# Designing a minibinder for a DjlA N-terminal domain-containing protein

The target was the co-chaperone DjlA N-terminal domain-containing protein from Bacteroidota.

Target sequence: MDKHHIFKNYESFILFLLIHVGSSDYSLKGSEIEVILSKMEDYFPDIDDMDQLRSKFVSLKDEYEELSDSDINHIIYHNYLHYKNDRINANRILNDLQEVIMADGFIHDMETKTIEAIKKLLNIRETDL

Starting binder sequence: MDKEEFDGSSPENKKDDLLFMIFNSLVFMFFHYNKKVYLEKLIPKLKKEGSKEAKKAIKEAKKGIKEAKKAYKEHEQMKKEAEEELAQ

In silico complex, binder last:
Amino acid sequence: MDKHHIFKNYESFILFLLIHVGSSDYSLKGSEIEVILSKMEDYFPDIDDMDQLRSKFVSLKDEYEELSDSDINHIIYHNYLHYKNDRINANRILNDLQEVIMADGFIHDMETKTIEAIKKLLNIRETDL
Amino acid sequence: MDKEEFDGSSPENKKDDLLFMIFNSLVFMFFHYNKKVYLEKLIPKLKKEGSKEAKKAIKEAKKGIKEAKKAYKEHEQMKKEAEEELAQ
């Protein structure tokens, strides 16, 4: 995966974002992984085999971990710009990001600031609609 | 990330883009802060072990802490620039 990568669909981009947010604790914890896998069942309904979902998650996580901060930024911004005018399920996706951030039940100062930024994005999208 | 890659056509699209930049910068700040804390907690455990492998791991941990502090500050600056632009 390189810095110009565009995901095949919106759900694959959101999975990459969930991994990005979940990795902010430095390492993905079991509680975060369980939340992400639960969201993947909703995002990829054609995949009904949990082993296939786990394999998809591990593959993308391994690609993510090989990327530099700069490459991750480029991928995220390219896909954000590509998908940002698709307003379908935007509020659900932002709520899913918040759920992953809060999965371990601890609230740190940085998590609070990240949640505040998500809430502002949700409010701006609601106002625009 | 520079403004040339970031092409918002309306004031509301530009606000969304800046909020997304702030969000993404916060995620990186959190990652590098937690990396620093993890490595800081690892060093005393390695000092107790005292092996040649542990001494090498301490050196790498100290290097990682310096790198994490630098990365944290770089993302913090990116966040502040986006916040200043959003406030205009």

All structures and binding outcomes here were predicted by computer, and none was measured.

## Helix 2 and the target loop at D25 and Y26

Trial 1 introduced M29Q and K35I, and the variant was predicted to bind far less tightly than its parent, the starting design. In the binder's helix 2, M29 had rested against target M110, and K35 against target Y26. The variant could not be placed reliably on the target. A polar glutamine may have suited M110 poorly, but either edit could have been responsible.

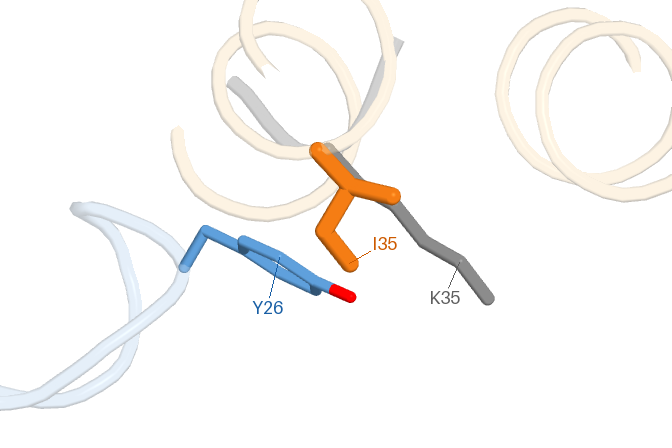
K35I overlaid on the parent's pose near target Y26, with the old side chain in gray, the new one in orange and target residues in blue. Dashes in these pictures mark polar contacts in a single prediction; a bond that most other predictions lack is treated as absent in the text.

In trial 2, N34M seemed to hurt predicted binding badly. Binder N34 had hydrogen-bonded to the backbone of target S24 and touched D25, whereas the variant had no dependable pose. Methionine lacks the amide that made this bond, which suggested that the site needed a polar partner.

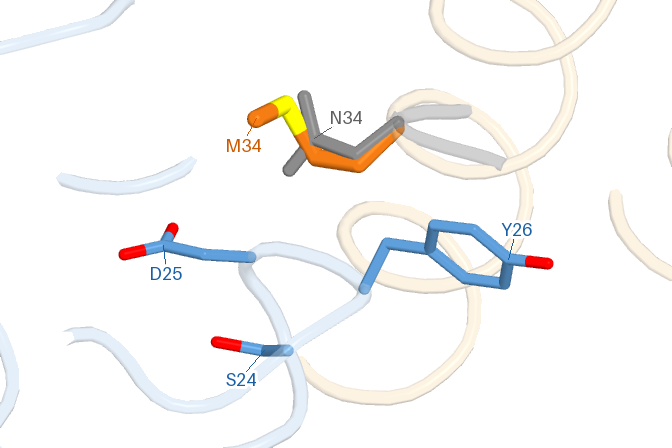
N34M overlaid on the parent's pose, with target S24, D25 and Y26.

Trial 3, D17F with F28S, made the binder a far worse predicted partner for the target. Binder D17 had hydrogen-bonded to target Y80 and formed a salt bridge with K84, while binder F28 had covered target H20, D69, I72 and N73. No convincing complex emerged. Serine probably left much of that patch uncovered, although its effect was not separated from that of D17F.

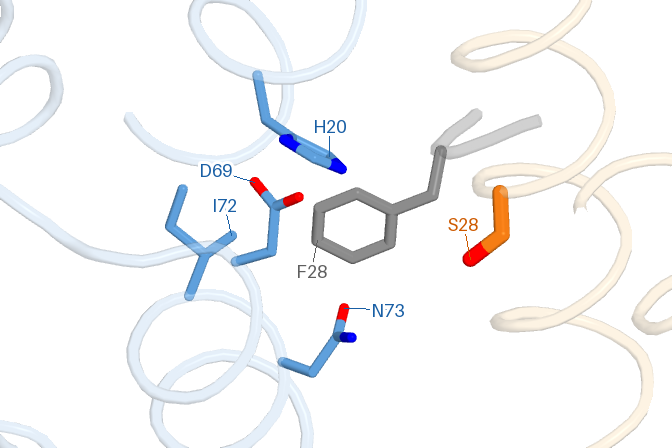
F28S with target H20, D69, I72 and N73.

Trial 4 combined E12N and N34Y, and the modelled complex was far weaker than the parent's. Binder E12 had sat near the like charge of target D128, so neutralizing it might have helped. However, tyrosine replaced the asparagine that bonded to target S24, and the pose again became uncertain. Given trial 2, N34Y was the likelier cause.

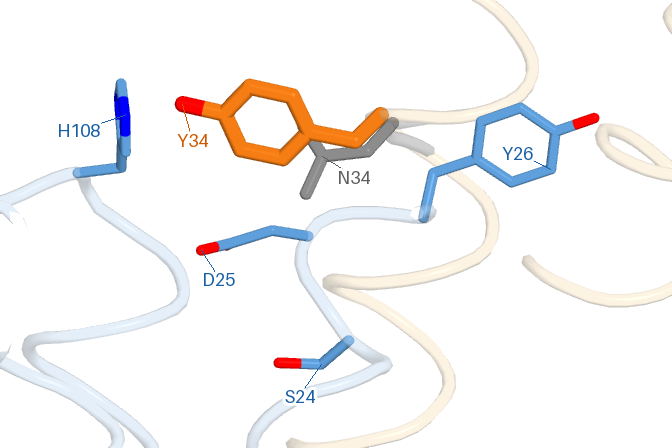
N34Y overlaid on the parent's pose, with target S24, D25, Y26 and H108.

In trial 5, F31G with H32S seemed neutral for predicted binding, and the parent was retained. Binder F31 had leaned on target S24 and Y26. Glycine gave up that packing but kept the backbone-to-backbone hydrogen bond with S24, which needs no side chain. Binder S32 lost the histidine's bond to target D69. Neither original side chain appeared essential.

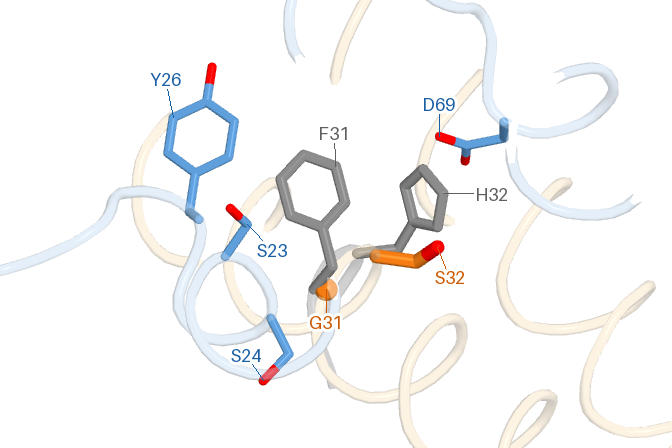
F31G and H32S with target S23, S24, Y26 and D69.

## The middle of helix 2 and the target helices

Trial 6, F23Y with F30D, made predicted binding far worse. Binder F23 had nestled against target V21, T114 and I118, and binder F30 against target S24, H108, M110 and E111. The variant had no reliable placement. A hydroxyl in a largely nonpolar site and a new negative charge near target E111 were both plausible costs.

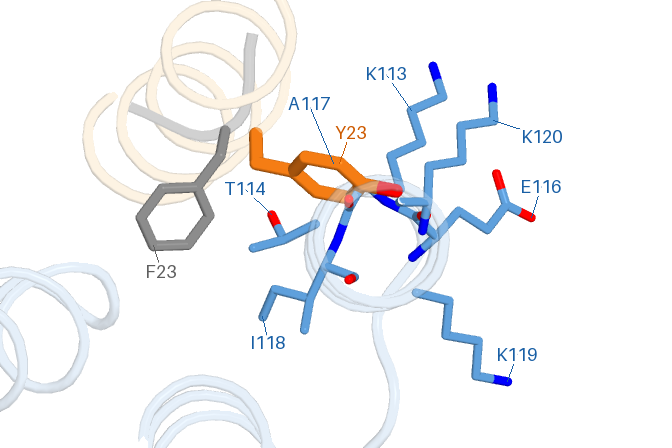
F23Y overlaid on the parent's pose, with target residues including T114, A117 and I118.

Trial 7 introduced S9L and F20L, and the variant was predicted to bind far more tightly than the parent. Binder F20 had contacted target I76 and Y80, while L20 lay against Y77, Y80 and L121. In a binder loop, S9 had lacked a steady partner, and L9 only grazed target Y77.

Elsewhere, binder E12 left target D128 for a salt bridge with K84, binder N13 bonded to that same lysine, and binder M1 gained a backbone hydrogen bond to target H74. Binder D17 lost packing and a hydrogen bond with target Y80. The smaller leucine at position 20 may have let the helix settle differently, though neither edit was tested alone. Both were carried forward in the new parent.

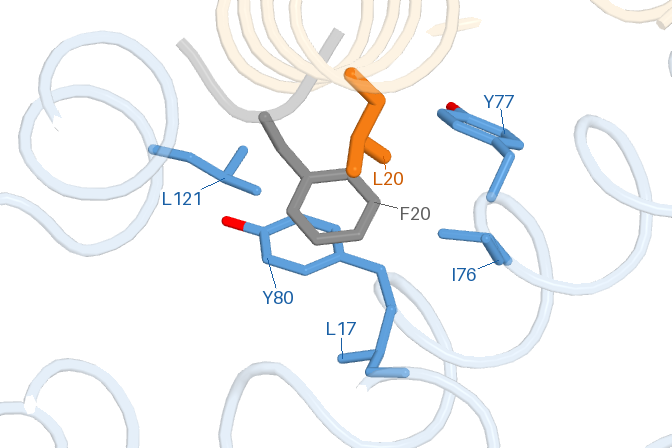
F20L with target L17, I76, Y77, Y80 and L121.

In trial 8, N13M with N24Y appeared to damage predicted binding severely. Binder N13 had hydrogen-bonded to target K84, and N24 to target H20 and N73. With both amides gone, no trustworthy pose was found. Tyrosine may have been too bulky for position 24, and the missing bond to K84 could have added to the cost.

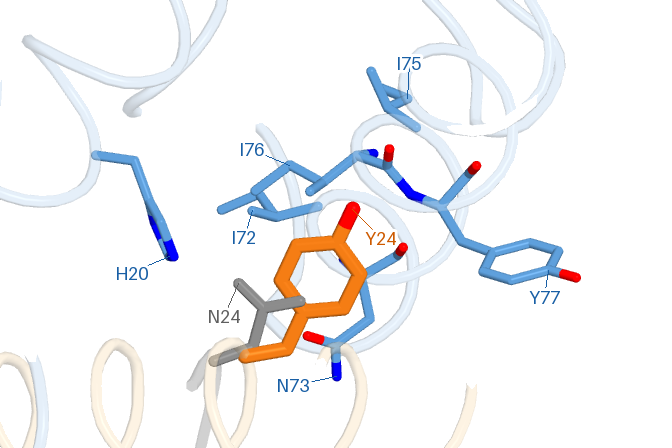
N24Y overlaid on the parent's pose, with target residues including H20, N73 and I76.

Trial 9, L20W with Y38V, left the binder with far worse computed binding. Binder W20 kept target Y80 and L121 as neighbors but exchanged Y77 for L17 and I76. Binder V38 still touched target Y26, as the tyrosine had. The salt bridge from binder E12 to target K84 disappeared, perhaps because the large indole shifted the helix, although Y38V could also have contributed.

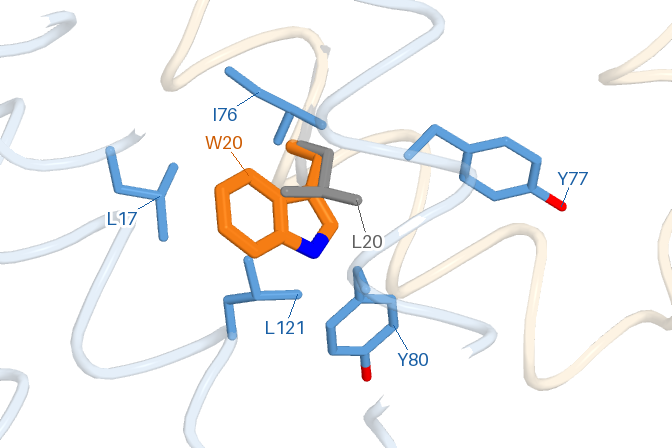
L20W with target L17, I76, Y77, Y80 and L121.

Trial 10 paired L20M with V27S, and the complex was predicted to be much less tight than the parent's. Binder M20 kept all of leucine's partners and added target I76. Binder V27 had touched target H20 and V21, but serine reached only H20, and binder D16 lost its hydrogen bond to target Y80. The missing nonpolar contact at position 27 was a plausible cause, without clearing the methionine.

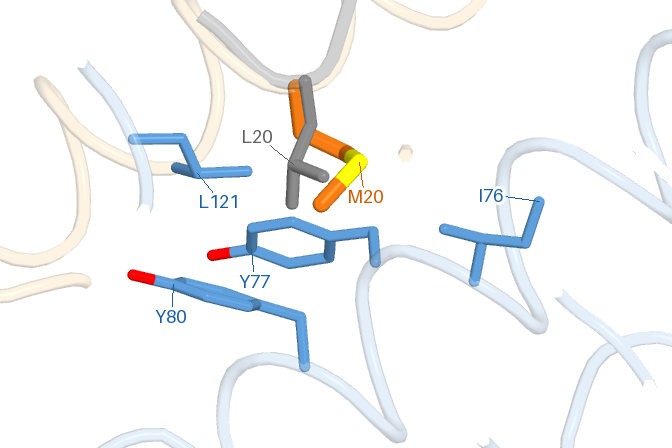
L20M with target I76, Y77, Y80 and L121.

## The flanks at target K84, D69 and M110

In trial 11, D16E with K35E seemed very harmful to predicted binding. Binder D16 had packed against and hydrogen-bonded to target Y80 while pairing with K84, and binder K35 had lain along target Y26. The variant's pose was unresolved. Glutamate's extra length may have spoiled the geometry at position 16, or the charge reversal at position 35 may have been unfavorable near target D25.

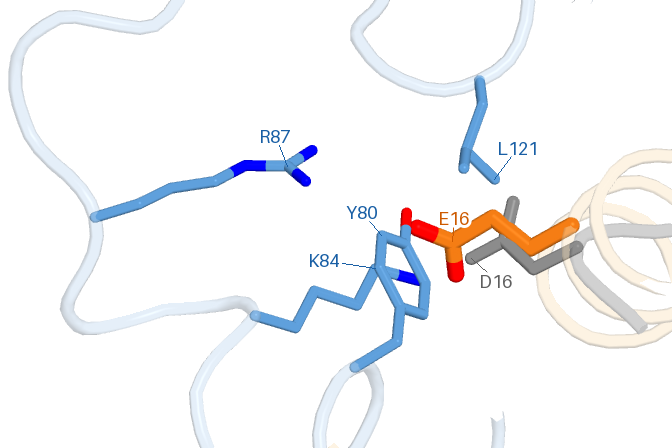
D16E overlaid on the parent's pose, with target Y80, K84, R87 and L121.

Trial 12, F28R with F31G, made predicted binding worse. Binder F28 had covered target H20, D69 and I72. Arginine instead formed a salt bridge with D69 and hydrogen bonds to target Y26, Y64 and the backbone of S23 and S24. Binder G31 only brushed target S24 and D25, without the earlier backbone bond, and binder N13 and D16 lost hydrogen bonds too. Since F31G had been tolerated in trial 5, F28R was the stronger suspect: new polar bonds need not repay the loss of aromatic packing.

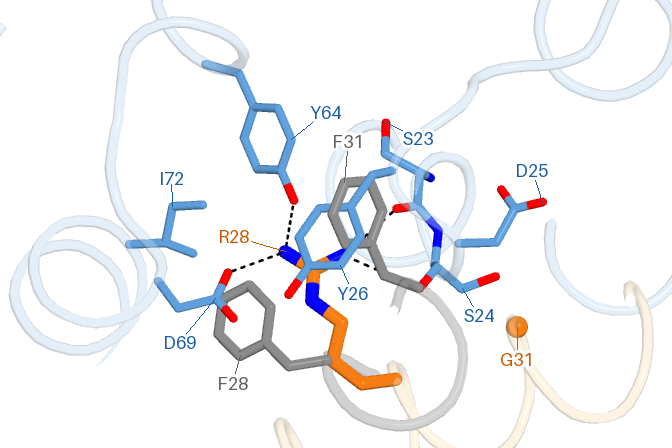
F28R and F31G with target S23, S24, D25, Y26, Y64, D69 and I72.

Trial 13 made the single edit F30S, and the variant was predicted to bind more tightly than the parent. Serine kept the contact with target S24 and traded H108, M110 and E111 for F106. Binder Y33 gained packing against target I107, although binder K79 came near the like charge of target K113. The phenyl ring had perhaps been too large for this partly polar site. This variant became the parent.

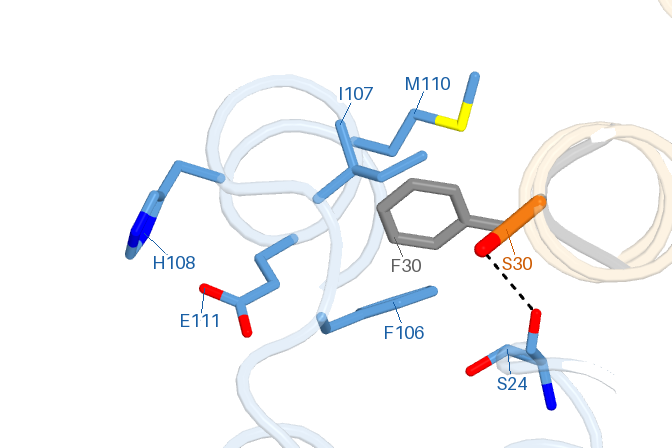
F30S with target S24, F106, I107, H108, M110 and E111.

In trial 14, S25A with F28E appeared to weaken computed binding sharply. Binder position 25 had no lasting target contact before or after. At position 28, glutamate gave up the ring's packing and put a negative charge beside target D69, which lost its hydrogen bonds with binder H32 and H75. Repulsion together with lost packing was the likeliest explanation.

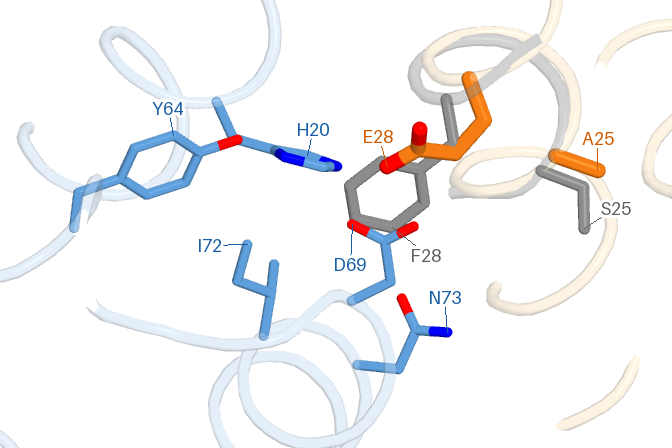
F28E and S25A with target H20, Y64, D69, I72 and N73.

## The surfaces around target I118, Y77 and N73

Trial 15, F23V, made no appreciable difference to predicted binding and was not kept. Binder F23 had contacted target H20, V21, T114 and I118, while valine touched A117 and I118. Binder D16 also gained contact with target L121. The site apparently accepted a smaller hydrophobic side chain.

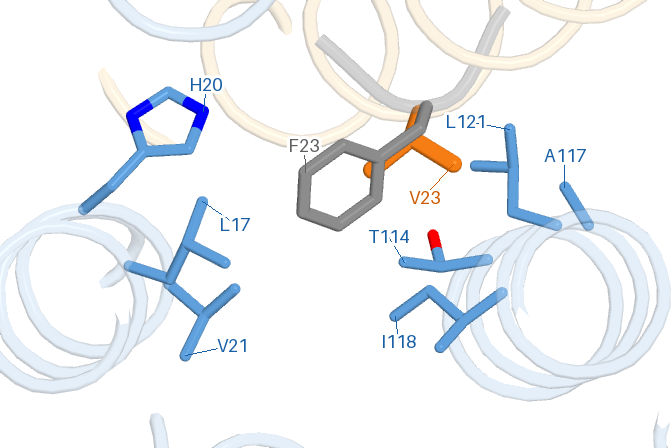
F23V with target residues including H20, V21, T114, A117 and I118.

Trial 16 introduced L9A, and the variant was predicted to bind about as tightly as the parent, which stayed in place. Alanine lost leucine's faint contact with target Y77, and binder M1 also came away from that ring. Because leucine was dispensable here, F20L had probably supplied most of the gain in trial 7.

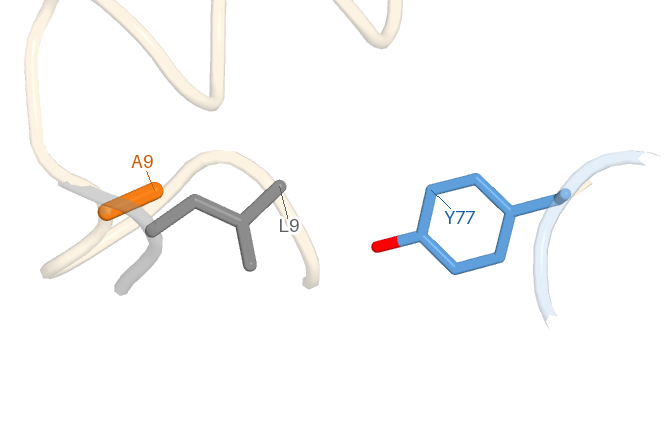
L9A with target Y77.

In trial 17, D17I with S30N seemed to help predicted binding. In this parent, binder D17 only packed against target Y77, and isoleucine extended that contact to L81, a surface suited to a nonpolar side chain. Binder N30 kept target S24 and touched M110 in place of F106. Binder E5 also gained a hydrogen bond to target H78, while binder N13 and D16 gained packing with target L81 and L121, respectively. The benefit could not be assigned to either edit, and both passed into the new parent.

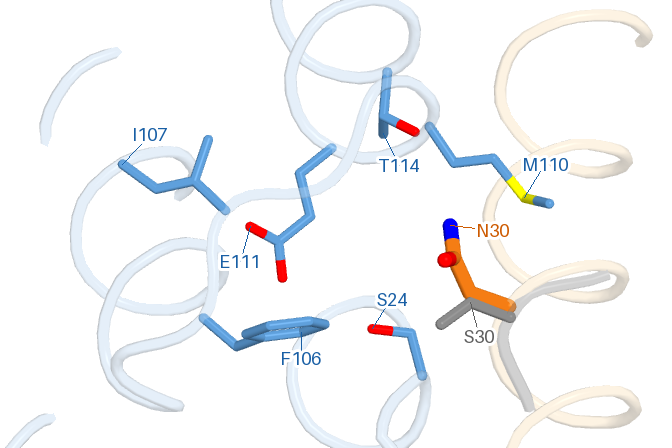
S30N with target S24, F106, I107, M110, E111 and T114.

Trial 18, N24H with F31L, made modelled binding far worse. Binder H24 preserved asparagine's hydrogen bonds to target H20 and N73 and added contact with Y77. Binder L31 kept the backbone bond to target S24 but lost Y26, a loss tolerated in trial 5. These contacts did not explain so large a drop.

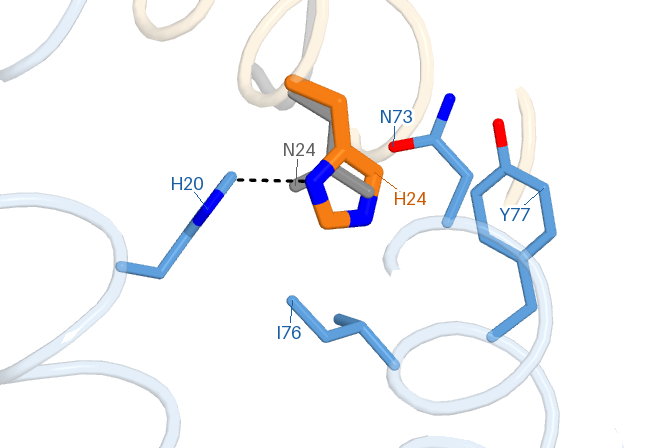
N24H with target H20, N73, I76 and Y77.

## The interface as a whole

The best design came from trial 17. It differed from the start by S9L, D17I, F20L and F30N, and was predicted to bind far better, with a confidently modelled interface.

Final binder sequence: MDKEEFDGLSPENKKDILLLMIFNSLVFMNFHYNKKVYLEKLIPKLKKEGSKEAKKAIKEAKKGIKEAKKAYKEHEQMKKEAEEELAQ

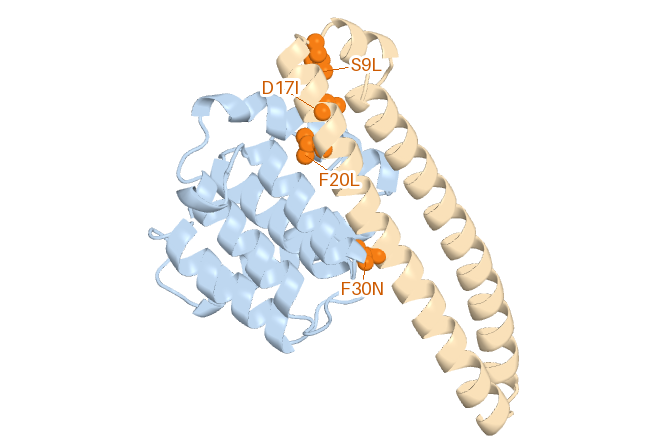
The final complex, with the target in pale blue, the binder in pale orange and side chains that differ from the start as orange spheres.

The predictions favored a binder whose helix 2 carried the interface with well-fitted hydrophobic side chains. These included leucine at position 20 against target Y77, Y80 and L121, valine at 27 against target H20 and V21, and phenylalanine at 28 against target H20, D69 and I72. Isoleucine at 17 appeared to suit target Y77 and L81. All of these preferences were inferred from paired edits.

Among the binder's polar residues, the predictions favored keeping D16 beside target Y80 and K84, N24 beside target H20 and N73, and, most directly supported, N34 at the backbone of target S24. Binder position 30 did better with a small, neutral, polar side chain such as serine or asparagine. Position 23 accepted valine or phenylalanine, and positions 9, 31 and 32 tolerated smaller residues in at least one setting.

The predictions argued against replacing binder N34 with a larger hydrophobic residue or exchanging F28 for a polar or charged one, especially an acid beside target D69. Less certainly, they disfavored extra bulk at binder positions 20 and 24, and serine at 27.